Researcher: The target is a SnoaL-like protein from Celerinatantimonas, possibly one domain of a longer chain. The binder is a 67-residue minibinder.
Target sequence: MIIEHLKAQYQSLNTENLSALMALYTPDVEFRDPLHQISGQDQLRQYFEKLLTNTLSCEFEFHQSIIQNQQATLSWTMSFSHRQLNRQRPIHVEGCSWLRFNQLVYFHRDYFDVSTLLHDQLPLLGSFSKWLKNRSGQ
Starting binder sequence: SGLLMSYDEFYRLAKDFADAGVAKVKEERGLGDDDEVDDEEIDQAMLEHDPDKFITLMAYYLAYQLQ

Folding the sequences together gives this model.
């Protein structure tokens, strides 16, 4: 029940459904992904608001769901497009989520391969070192 | 922002890793301390040396640039 509601909100993640999504989490939720750790529903809302600012679309296709003992593992493909990435073409990322819940979700951890985000970013080679050199000269 | 690596920690690790990349290119090409190495060559050397570390640092670089 809670997991089906969560999946429904993530299928087309946007600013219009963010409040409905946040209502599925406890006020003290712990959220993690490969780069972030976020504590609290208010902080999680702020994180998604920032993420969605330049996001043209963000959709999840869910594949398998394993639910047992108030925990869930959901496998998925995320497709998103961003104003500043991949010439606004969709980026596809496969991953899974580990969720712990009772009436609401109090723990959410995403697992995905960060290299997939960089797949079509090869034209960026040289920009990292260039940025470092400019800051070191300061 | 919730990022696991703070900006200062990211910068320090990125600087150290890039310095190792520069040193590796200079050693392989027989260059002296005063010689310059192209930015793309440095990034390529980092990628070849430790792809997982390079990818992680590039992800934080992009995260901080896009905030």
């Amino acid at each position: 029940m809670i997991i089906e509601h969560l999946k429904a909100q993530y299928q087309s993640l946007n600013t219009e459904n963010l409040s409905a999504l946040m209502a599925l989490y406890t006020p003290d939720v712990e959220f993690r992904d490969p780069l972030h750790q976020i504590s609290g529903q208010d902080q999680l809302r702020q994180y998604f608001e920032k993420l969605l600012t330049n996001t043209l679309s963000c959709e999840f296709e869910f594949h398998q769901s394993i639910i047992q003992n108030q925990q869930a593992t959901l496998s998925w493909t995320m497709s998103f497009s961003h104003r500043q990435l991949n010439r606004q073409r969709p980026i596809h990322v496969e991953g899974c989520s580990w969720l712990r819940f009772n009436q609401l979700v109090y723990f959410h951890r995403d697992y995905f391969d960060v290299s997939t985000l960089l797949h079509d970013q090869l034209p960026l080679l040289g920009s990292f070192s260039k940025w470092l050199k400019n800051r070191s000269g300061q | 922002s919730g990022l696991l690596m703070s900006y200062d920690e990211f910068y320090r690790l990125a600087k150290d890793f890039a310095d190792a990349g520069v040193a590796k290119v200079k050693e392989e090409r027989g260059l002296g301390d005063d010689d310059e190495v192209d930015d793309e060559e440095i990034d390529q050397a980092m990628l070849e040396h430790d792809p997982d570390k390079f990818i992680t640092l590039m992800a934080y670089y992009l995260a901080y640039q896009l905030q």
What does the site look like?

Modeller: It has three parts. One is a strand and loop running from R32 to I38. Another is a greasy helical patch that includes L118, L124, L125, F128, W131 and L132. The third is a basic and polar edge, with K133, R135 and Q138. The starting binder lays its N-terminal loop along the first and its helices over the rest. All of this is computed: the structures and every binding effect are in silico predictions, not measurements.

Researcher: The first step makes two replacements, L3R and E40G. Binder L3 packs against the target's L35 and H36, while E40 only grazes L125 and G126. Would you say the L3R/E40G variant is a gain or a loss for binding?

Modeller: Seemingly a loss, and a large one by the predictions, so the starting design stays the parent. The variant has no reliable modelled placement, so no new contacts can be read. Swapping a greasy side chain for a charged one beside target L35 may be part of it, but E40G came along too.

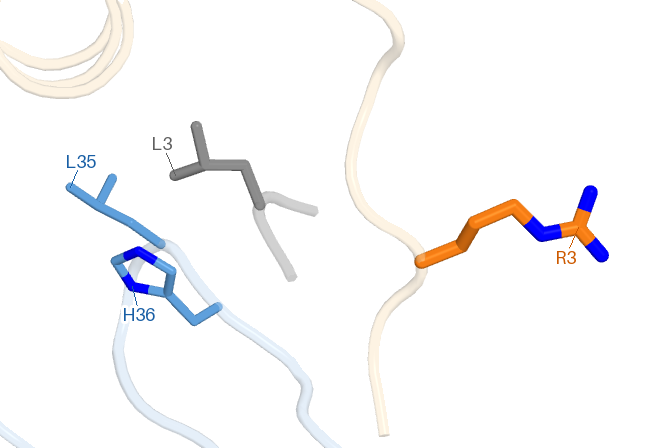
Binder L3R, old side chain gray and new one orange, laid onto the earlier design's pose beside the target's L35 and H36 in blue. Only one of the repeated predictions is pictured each time, with dashes for its possible hydrogen bonds; the text goes by what most predictions agree on, which may be fewer bonds.

Researcher: Next come E36R and D39Y. E36 just brushes the target's K133. D39 forms a salt bridge with K133 and packs on G126, S129 and K130. Good or bad for predicted binding?

Modeller: Neither; it is predicted to be about level, and the parent is kept. R36 finds no lasting contact. Y39 loses the salt bridge but still packs on the same four target residues, which may be why little changes overall.

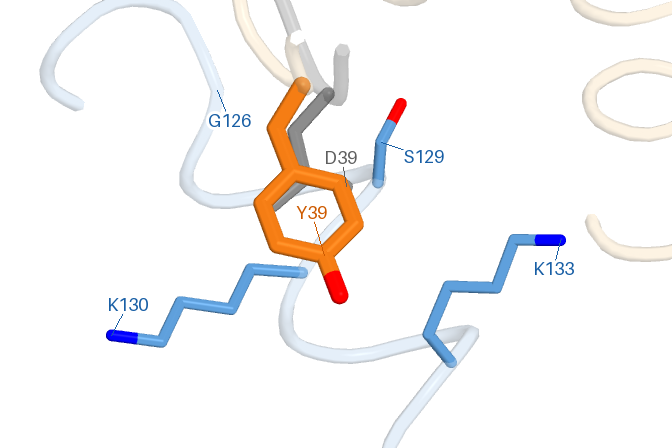
Binder D39Y beside the target's G126, S129, K130 and K133.

Researcher: Now L4F with D43F. L4 pairs backbone to backbone with target L35 and packs on L35, H36 and Q37. D43 hydrogen-bonds to S129 and to the backbone of G126 and S129, and packs on L125. Can you help me understand the effect on how well the binder recognises the target?

Modeller: Recognition is predicted to suffer, so the parent is unchanged. The model gives no dependable position for either phenylalanine. F43 cannot make the hydrogen bonds of an aspartate, a plausible cost, though L4F may share the blame.

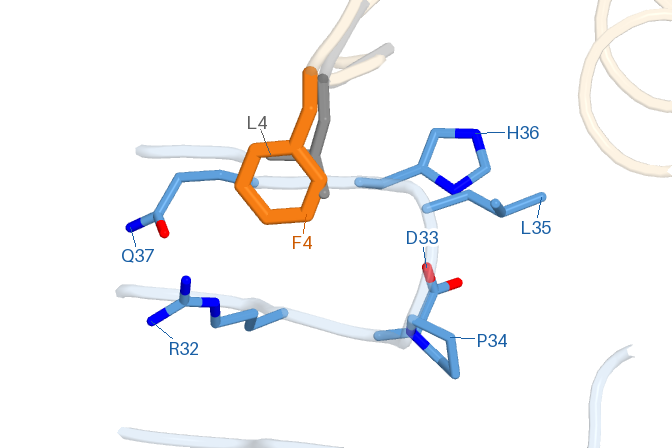
Binder L4F near the target's R32, D33, P34, L35, H36 and Q37.

Researcher: This step is Y11E plus E40D. Y11 packs on the target's W131, L132 and R135 and hydrogen-bonds to S136; E40 has only its faint touch on L125 and G126. Is predicted binding worse or better?

Modeller: Better, and this variant becomes the parent. E11 now forms a salt bridge with target R135, while D40 has no steady contact. The pose shifts: A14 gains W131, K15 gains R135 and A18 gains L132, while Y7 loses W131 and R135. An acid facing a basic residue is a likely help, though the pair was tested together.

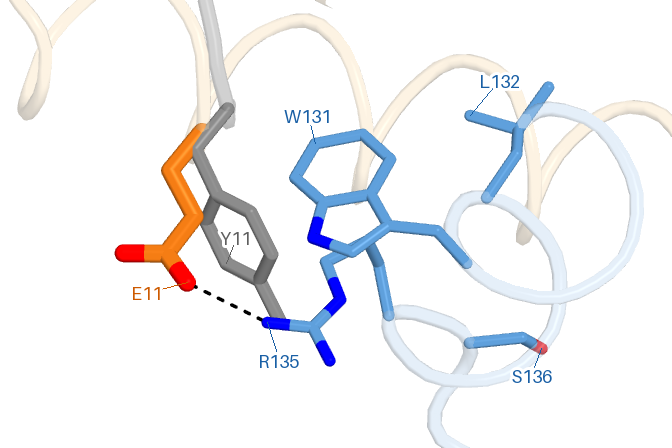
Binder Y11E beside the target's W131, L132, R135 and S136.

Researcher: On that parent, G2W and I55Y. G2 pairs backbone to backbone with target Q37, and I55 packs on S115. Is this variant predicted to bind worse than the parent?

Modeller: Yes, far worse, so the parent stays. The computed pose is too uncertain to show what W2 or Y55 would touch, and the contacts offer no explanation.

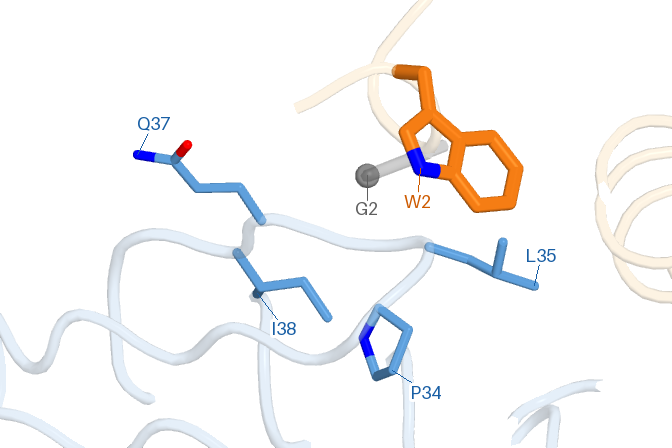
Binder G2W laid onto the earlier design's pose, near the target's P34, L35, Q37 and I38.

Researcher: Three replacements now: D19I, I55S and M58E. D19 hydrogen-bonds to the target's S136 and to the backbone of G137. I55 packs on S115, and M58 on L118, L124, L125 and F128. Is the variant likely to gain or lose affinity?

Modeller: Likely to lose affinity, by a wide margin in the predictions; the parent holds. Again no trustworthy pose emerges. M58E would put a charge among four greasy target residues, a probable burden, but the other two replacements cannot be cleared.

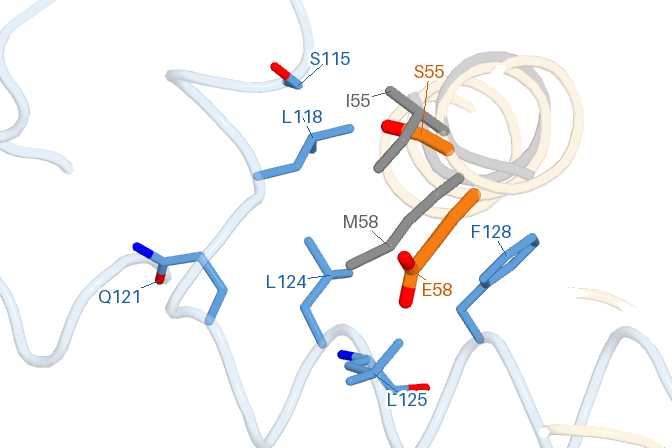
Binder M58E and I55S laid onto the earlier design's pose, near the target's S115, L118, Q121, L124, L125 and F128.

Researcher: Next, F17Y and E36R. F17 packs on target L132, and E36 makes slight contact with Q138. A gain or a loss, in your view?

Modeller: Seemingly a gain, so this is the new parent. Y17 still packs on L132, and R36 now packs on Q138. A18 picks up R135, while D19 drops its bond to S136. The longer, polar arginine suits the polar Q138, which may help, but F17Y is not separated from it.

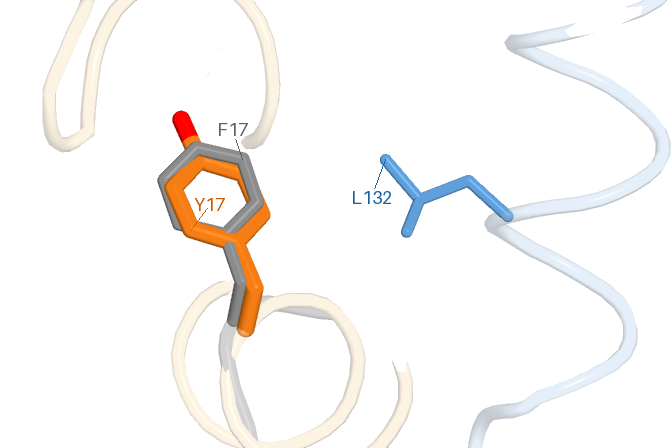
Binder F17Y beside the target's L132.

Researcher: G2W and I55Y return, this time with L4R. G2 has its backbone pairing with target Q37. L4 has its own with L35, and packs on L35, H36 and Q37. I55 packs on S115 and L118. Good or bad for predicted binding?

Modeller: Good; the variant replaces the parent. W2 keeps the backbone pairing, packs on the target's I38, Q46, Y47 and K50, and hydrogen-bonds to Q43. R4 keeps its pairing too and adds a side-chain hydrogen bond to the backbone of D33, despite sitting near the like-charged R109. Y55 adds H119. The broad aromatic surface of W2 is a reasonable source of the gain, but the three are not isolated. Nor do the contacts say why two of them failed together on an earlier parent.

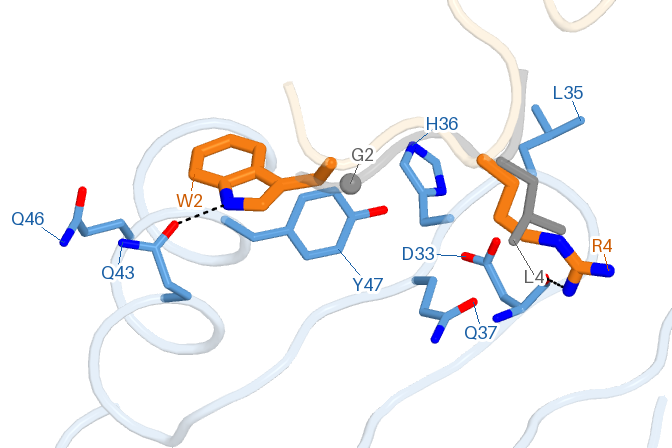
Binder L4R and G2W near the target's D33, L35, H36, Q37, Q43, Q46 and Y47.

Researcher: Then K15V and R36E. K15 packs on target R135 and R36 on Q138. What does this do to recognition?

Modeller: Recognition is predicted to suffer, and the parent remains. V15 still packs on R135, but E36 has no steady contact, and the backbone hydrogen bond from V37 to Q138 disappears. Losing the long arginine's hold on Q138 fits the decline, though K15V is not ruled out.

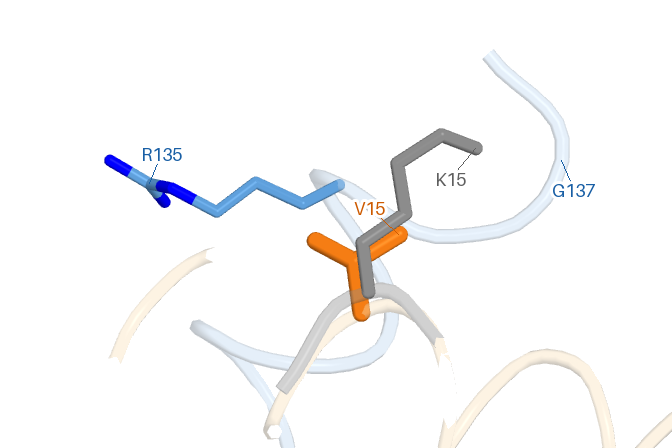
Binder K15V near the target's R135 and G137.

Researcher: K15V again, with D43L and T56Q. K15 packs on R135. D43 now has a salt bridge with target K133, and T56 lightly touches L35 and V114. Is predicted binding worse or better?

Modeller: Worse; the parent stands. V15 keeps R135, L43 turns to L125 and S129, and Q56 has only a light touch on V114. Leucine has no charge to answer K133, which probably matters, though this is a three-way change.

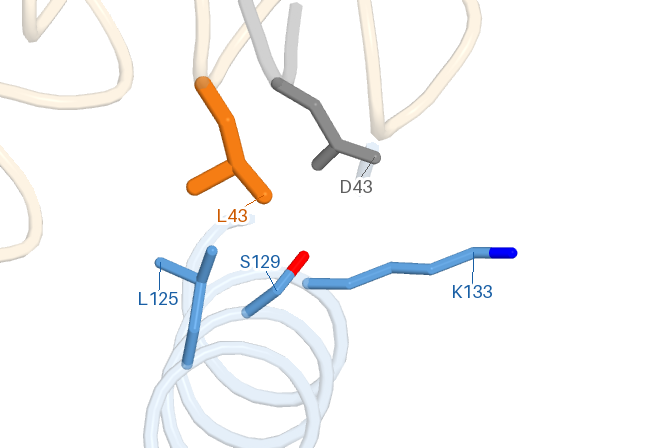
Binder D43L near the target's L125, S129 and K133.

Researcher: This step has D35N, Y55F and L62I. D35 has a marginal contact with target Q138. Y55 packs on S115, L118 and H119, and L62 on L85 and L124. Is the variant predicted to be worse than the parent?

Modeller: Yes, worse, so nothing is carried forward. N35 is as marginal as before. F55 loses H119 and I62 loses L85, while Y61 lets go of L124. F55 lacks tyrosine's polar hydroxyl, which may explain the lost H119 contact, but the drop belongs to the set.

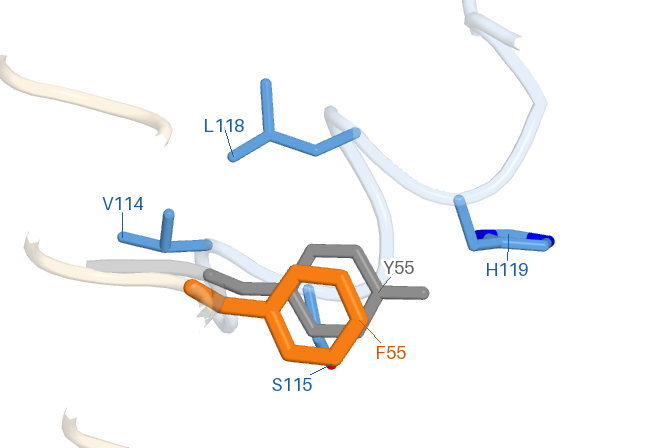
Binder Y55F near the target's V114, S115, L118 and H119.

Researcher: Now R4Y, Y7V and D35L. R4 has its backbone pairing with target L35, its hydrogen bond to the backbone of D33, and packing on L35 and H36. Y7 and D35 make only passing contact with W131 and Q138. Is affinity likely to rise or fall?

Modeller: Likely to fall, and steeply, in the predictions; the parent is retained. No pose is firm enough to read. Losing arginine's charged, hydrogen-bonding side chain may contribute, but nothing here separates the three.

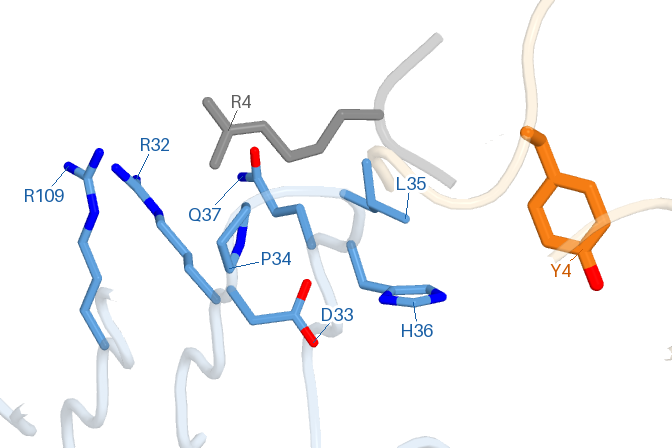
Binder R4Y laid onto the earlier design's pose, near the target's R32, D33, P34, L35, H36, Q37 and R109.

Researcher: E11V, K15Y and L62Q next. E11 holds the salt bridge with target R135, K15 packs on R135, and L62 packs on L85 and L124. Gain or loss?

Modeller: Seemingly a loss, and a large predicted one, leaving the parent in place. V11 packs on R135, Y15 on L132 and S136, and Q62 on L85 alone. The pose shifts, and A14, Y17 and A18 lose packing on W131 or L132. Valine cannot pair with R135's charge, a likely factor among the three.

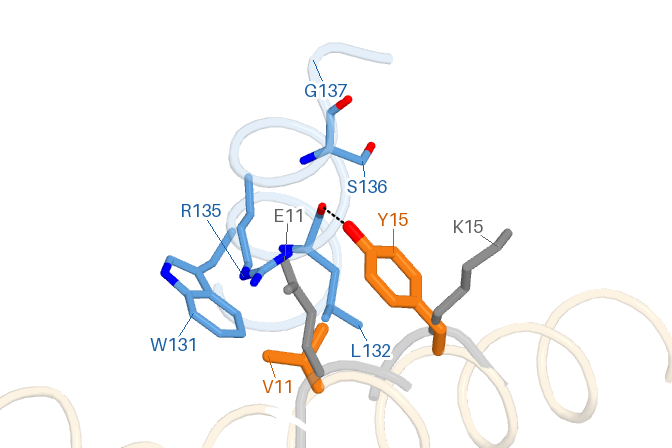
Binder K15Y and E11V near the target's W131, L132, R135, S136 and G137.

Researcher: L13Q and K15V. L13 has no steady target contact, and K15 packs on R135. Good or bad for predicted binding?

Modeller: Neither; the prediction is roughly level, and the parent is kept. Q13 also touches nothing steadily, and V15 still packs on R135, although R36 loses Q138. Lysine shares R135's positive charge, so giving it up may cost little.

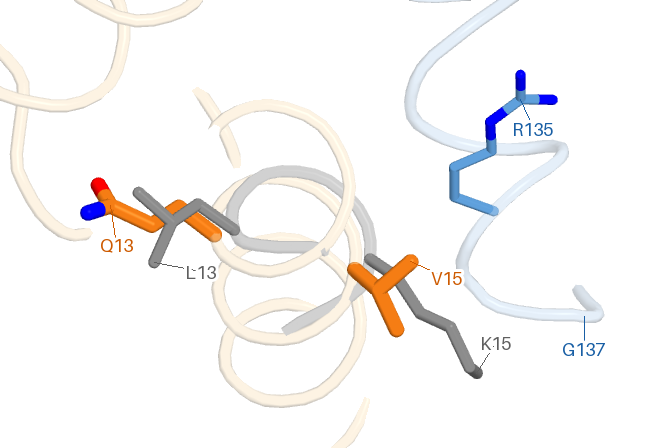
Binder K15V and L13Q near the target's R135 and G137.

Researcher: The next set is L3I, Y60L and L66V. L3 packs on the target's L35 and H36. Y60 packs on L35 and hydrogen-bonds to its backbone, and L66 skims K50, H82 and Q84. How does recognition fare?

Modeller: It is predicted to suffer badly, so the parent survives. The model cannot place the variant with confidence. L60 has no hydroxyl to hydrogen-bond with L35's backbone, one likely cost among three changes.

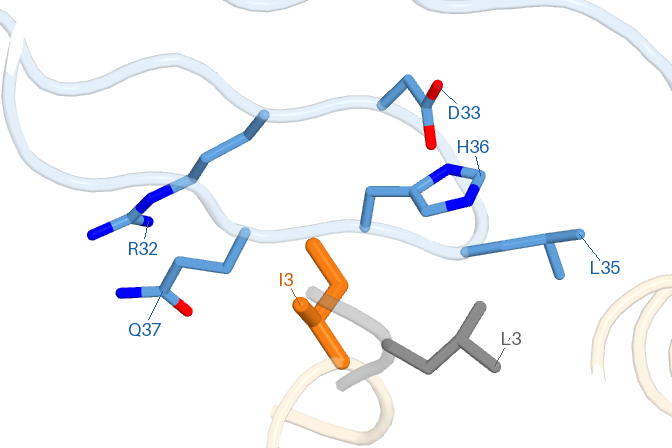
Binder L3I laid onto the earlier design's pose, near the target's R32, D33, L35, H36 and Q37.

Researcher: K26S, Y60K and Y61V now. K26 barely meets target Q138, and Y60 has the L35 contacts just described. Y61 packs on L124, S127, F128 and W131 and hydrogen-bonds to S127. Is predicted binding better or worse?

Modeller: Far worse, and the parent does not change. The new contacts cannot be resolved. V61 has neither the ring nor the hydroxyl of tyrosine, which may hurt, but Y60K is an equally open suspect.

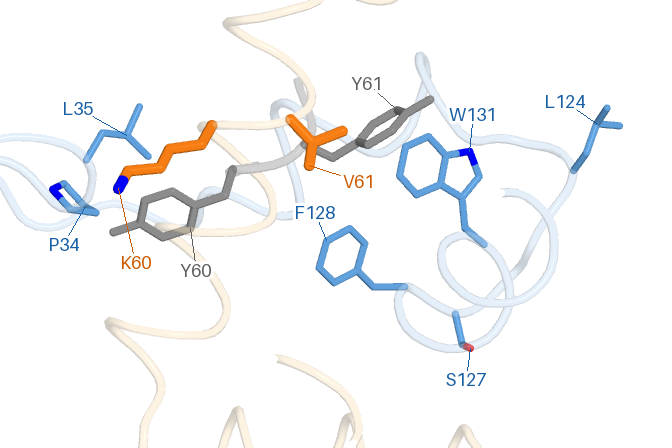
Binder Y61V and Y60K near the target's P34, L35, L124, S127, F128 and W131.

Researcher: V37L with M58I. V37 makes a backbone hydrogen bond to target Q138, and M58 packs on L118, L124, L125 and F128. Is this predicted to be worse than the parent?

Modeller: No, they're comparable, and the parent is kept. L37 loses its steady contact, but I58 packs on the same four residues, and D39 gains a salt bridge with K133. One greasy side chain standing in for another probably explains why position 58 tolerates the change.

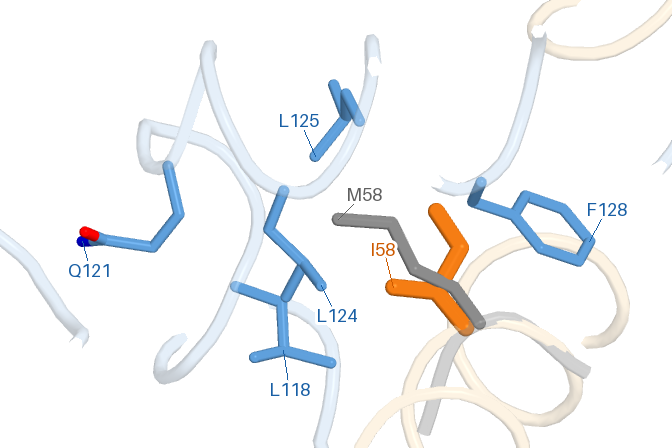
Binder M58I near the target's L118, Q121, L124, L125 and F128.

Researcher: And E11D, F54Y and Y60V. E11 has its salt bridge with target R135, F54 packs on L125, F128 and L132, and Y60 holds L35 and its backbone. Is affinity likely to rise or fall?

Modeller: Likely to fall, with a large predicted loss; the parent stands. No pose is secure. V60 cannot supply tyrosine's hydrogen bond, a plausible contributor, but the set does not single it out.

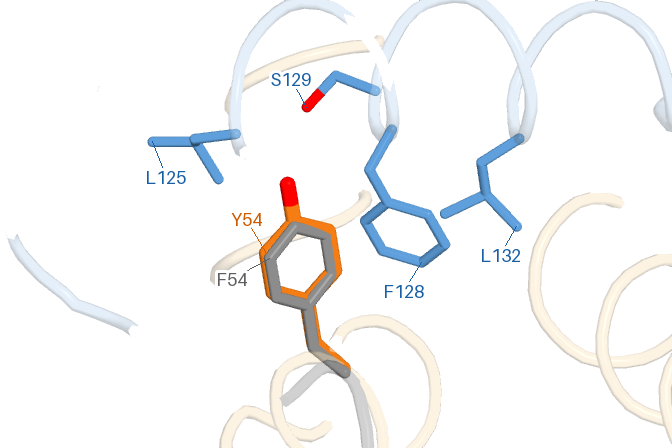
Binder F54Y laid onto the earlier design's pose, near the target's L125, F128, S129 and L132.

Researcher: So which design finishes best?

Modeller: The one that brought in G2W, L4R and I55Y together, on top of Y11E, E40D, F17Y and E36R. It is predicted to be far better than the start, though whether it really binds is unknown.
Final binder sequence: SWLRMSYDEFERLAKDYADAGVAKVKEERGLGDDDRVDDDEIDQAMLEHDPDKFYTLMAYYLAYQLQ

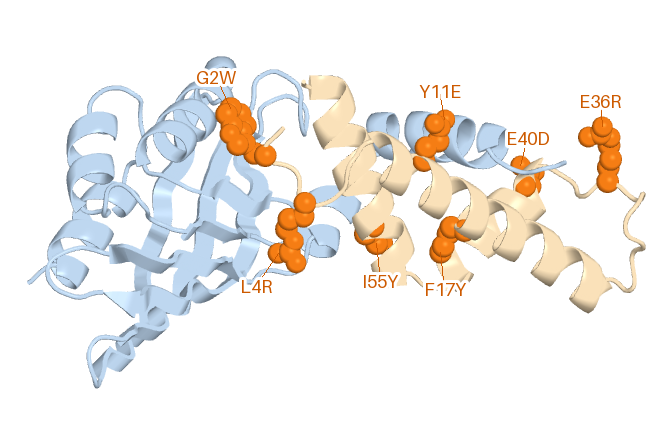
The whole final complex, target pale blue and binder pale orange, with the side chains that differ from the start shown as orange spheres.

Researcher: What does this target want from a binder?

Modeller: Along the target's L35 to I38 stretch, the predictions favor a broad aromatic at binder position 2, leucine at 3, arginine at 4 and tyrosine at 60. Every set that changed L3 or Y60 fell far, though always in company.

Facing the basic edge, they favor acids: glutamate at 11 for R135 and aspartate at 43 for K133. Uncharged replacements at 43 appear only in losing sets, as does valine at 11. Aspartate at 11 also sits in a losing set, so charge alone may not be enough. Arginine at 36 suits Q138 in the later designs, while position 15 seems forgiving, since valine keeps its contact there.

Over the greasy patch, they favor large, mostly greasy side chains: phenylalanine at 54, methionine or isoleucine at 58, tyrosine at 61 and leucine at 62. Tyrosine at 55 looks preferable to phenylalanine, with the doubt that it also appeared in one failed pair.

What to avoid, on these predictions, is a charge pressed into the greasy patch or against L35, the loss of the acids facing K133 and R135, and the loss of tyrosine at 60. Most replacements were tested in groups, so these are leanings, best checked one at a time.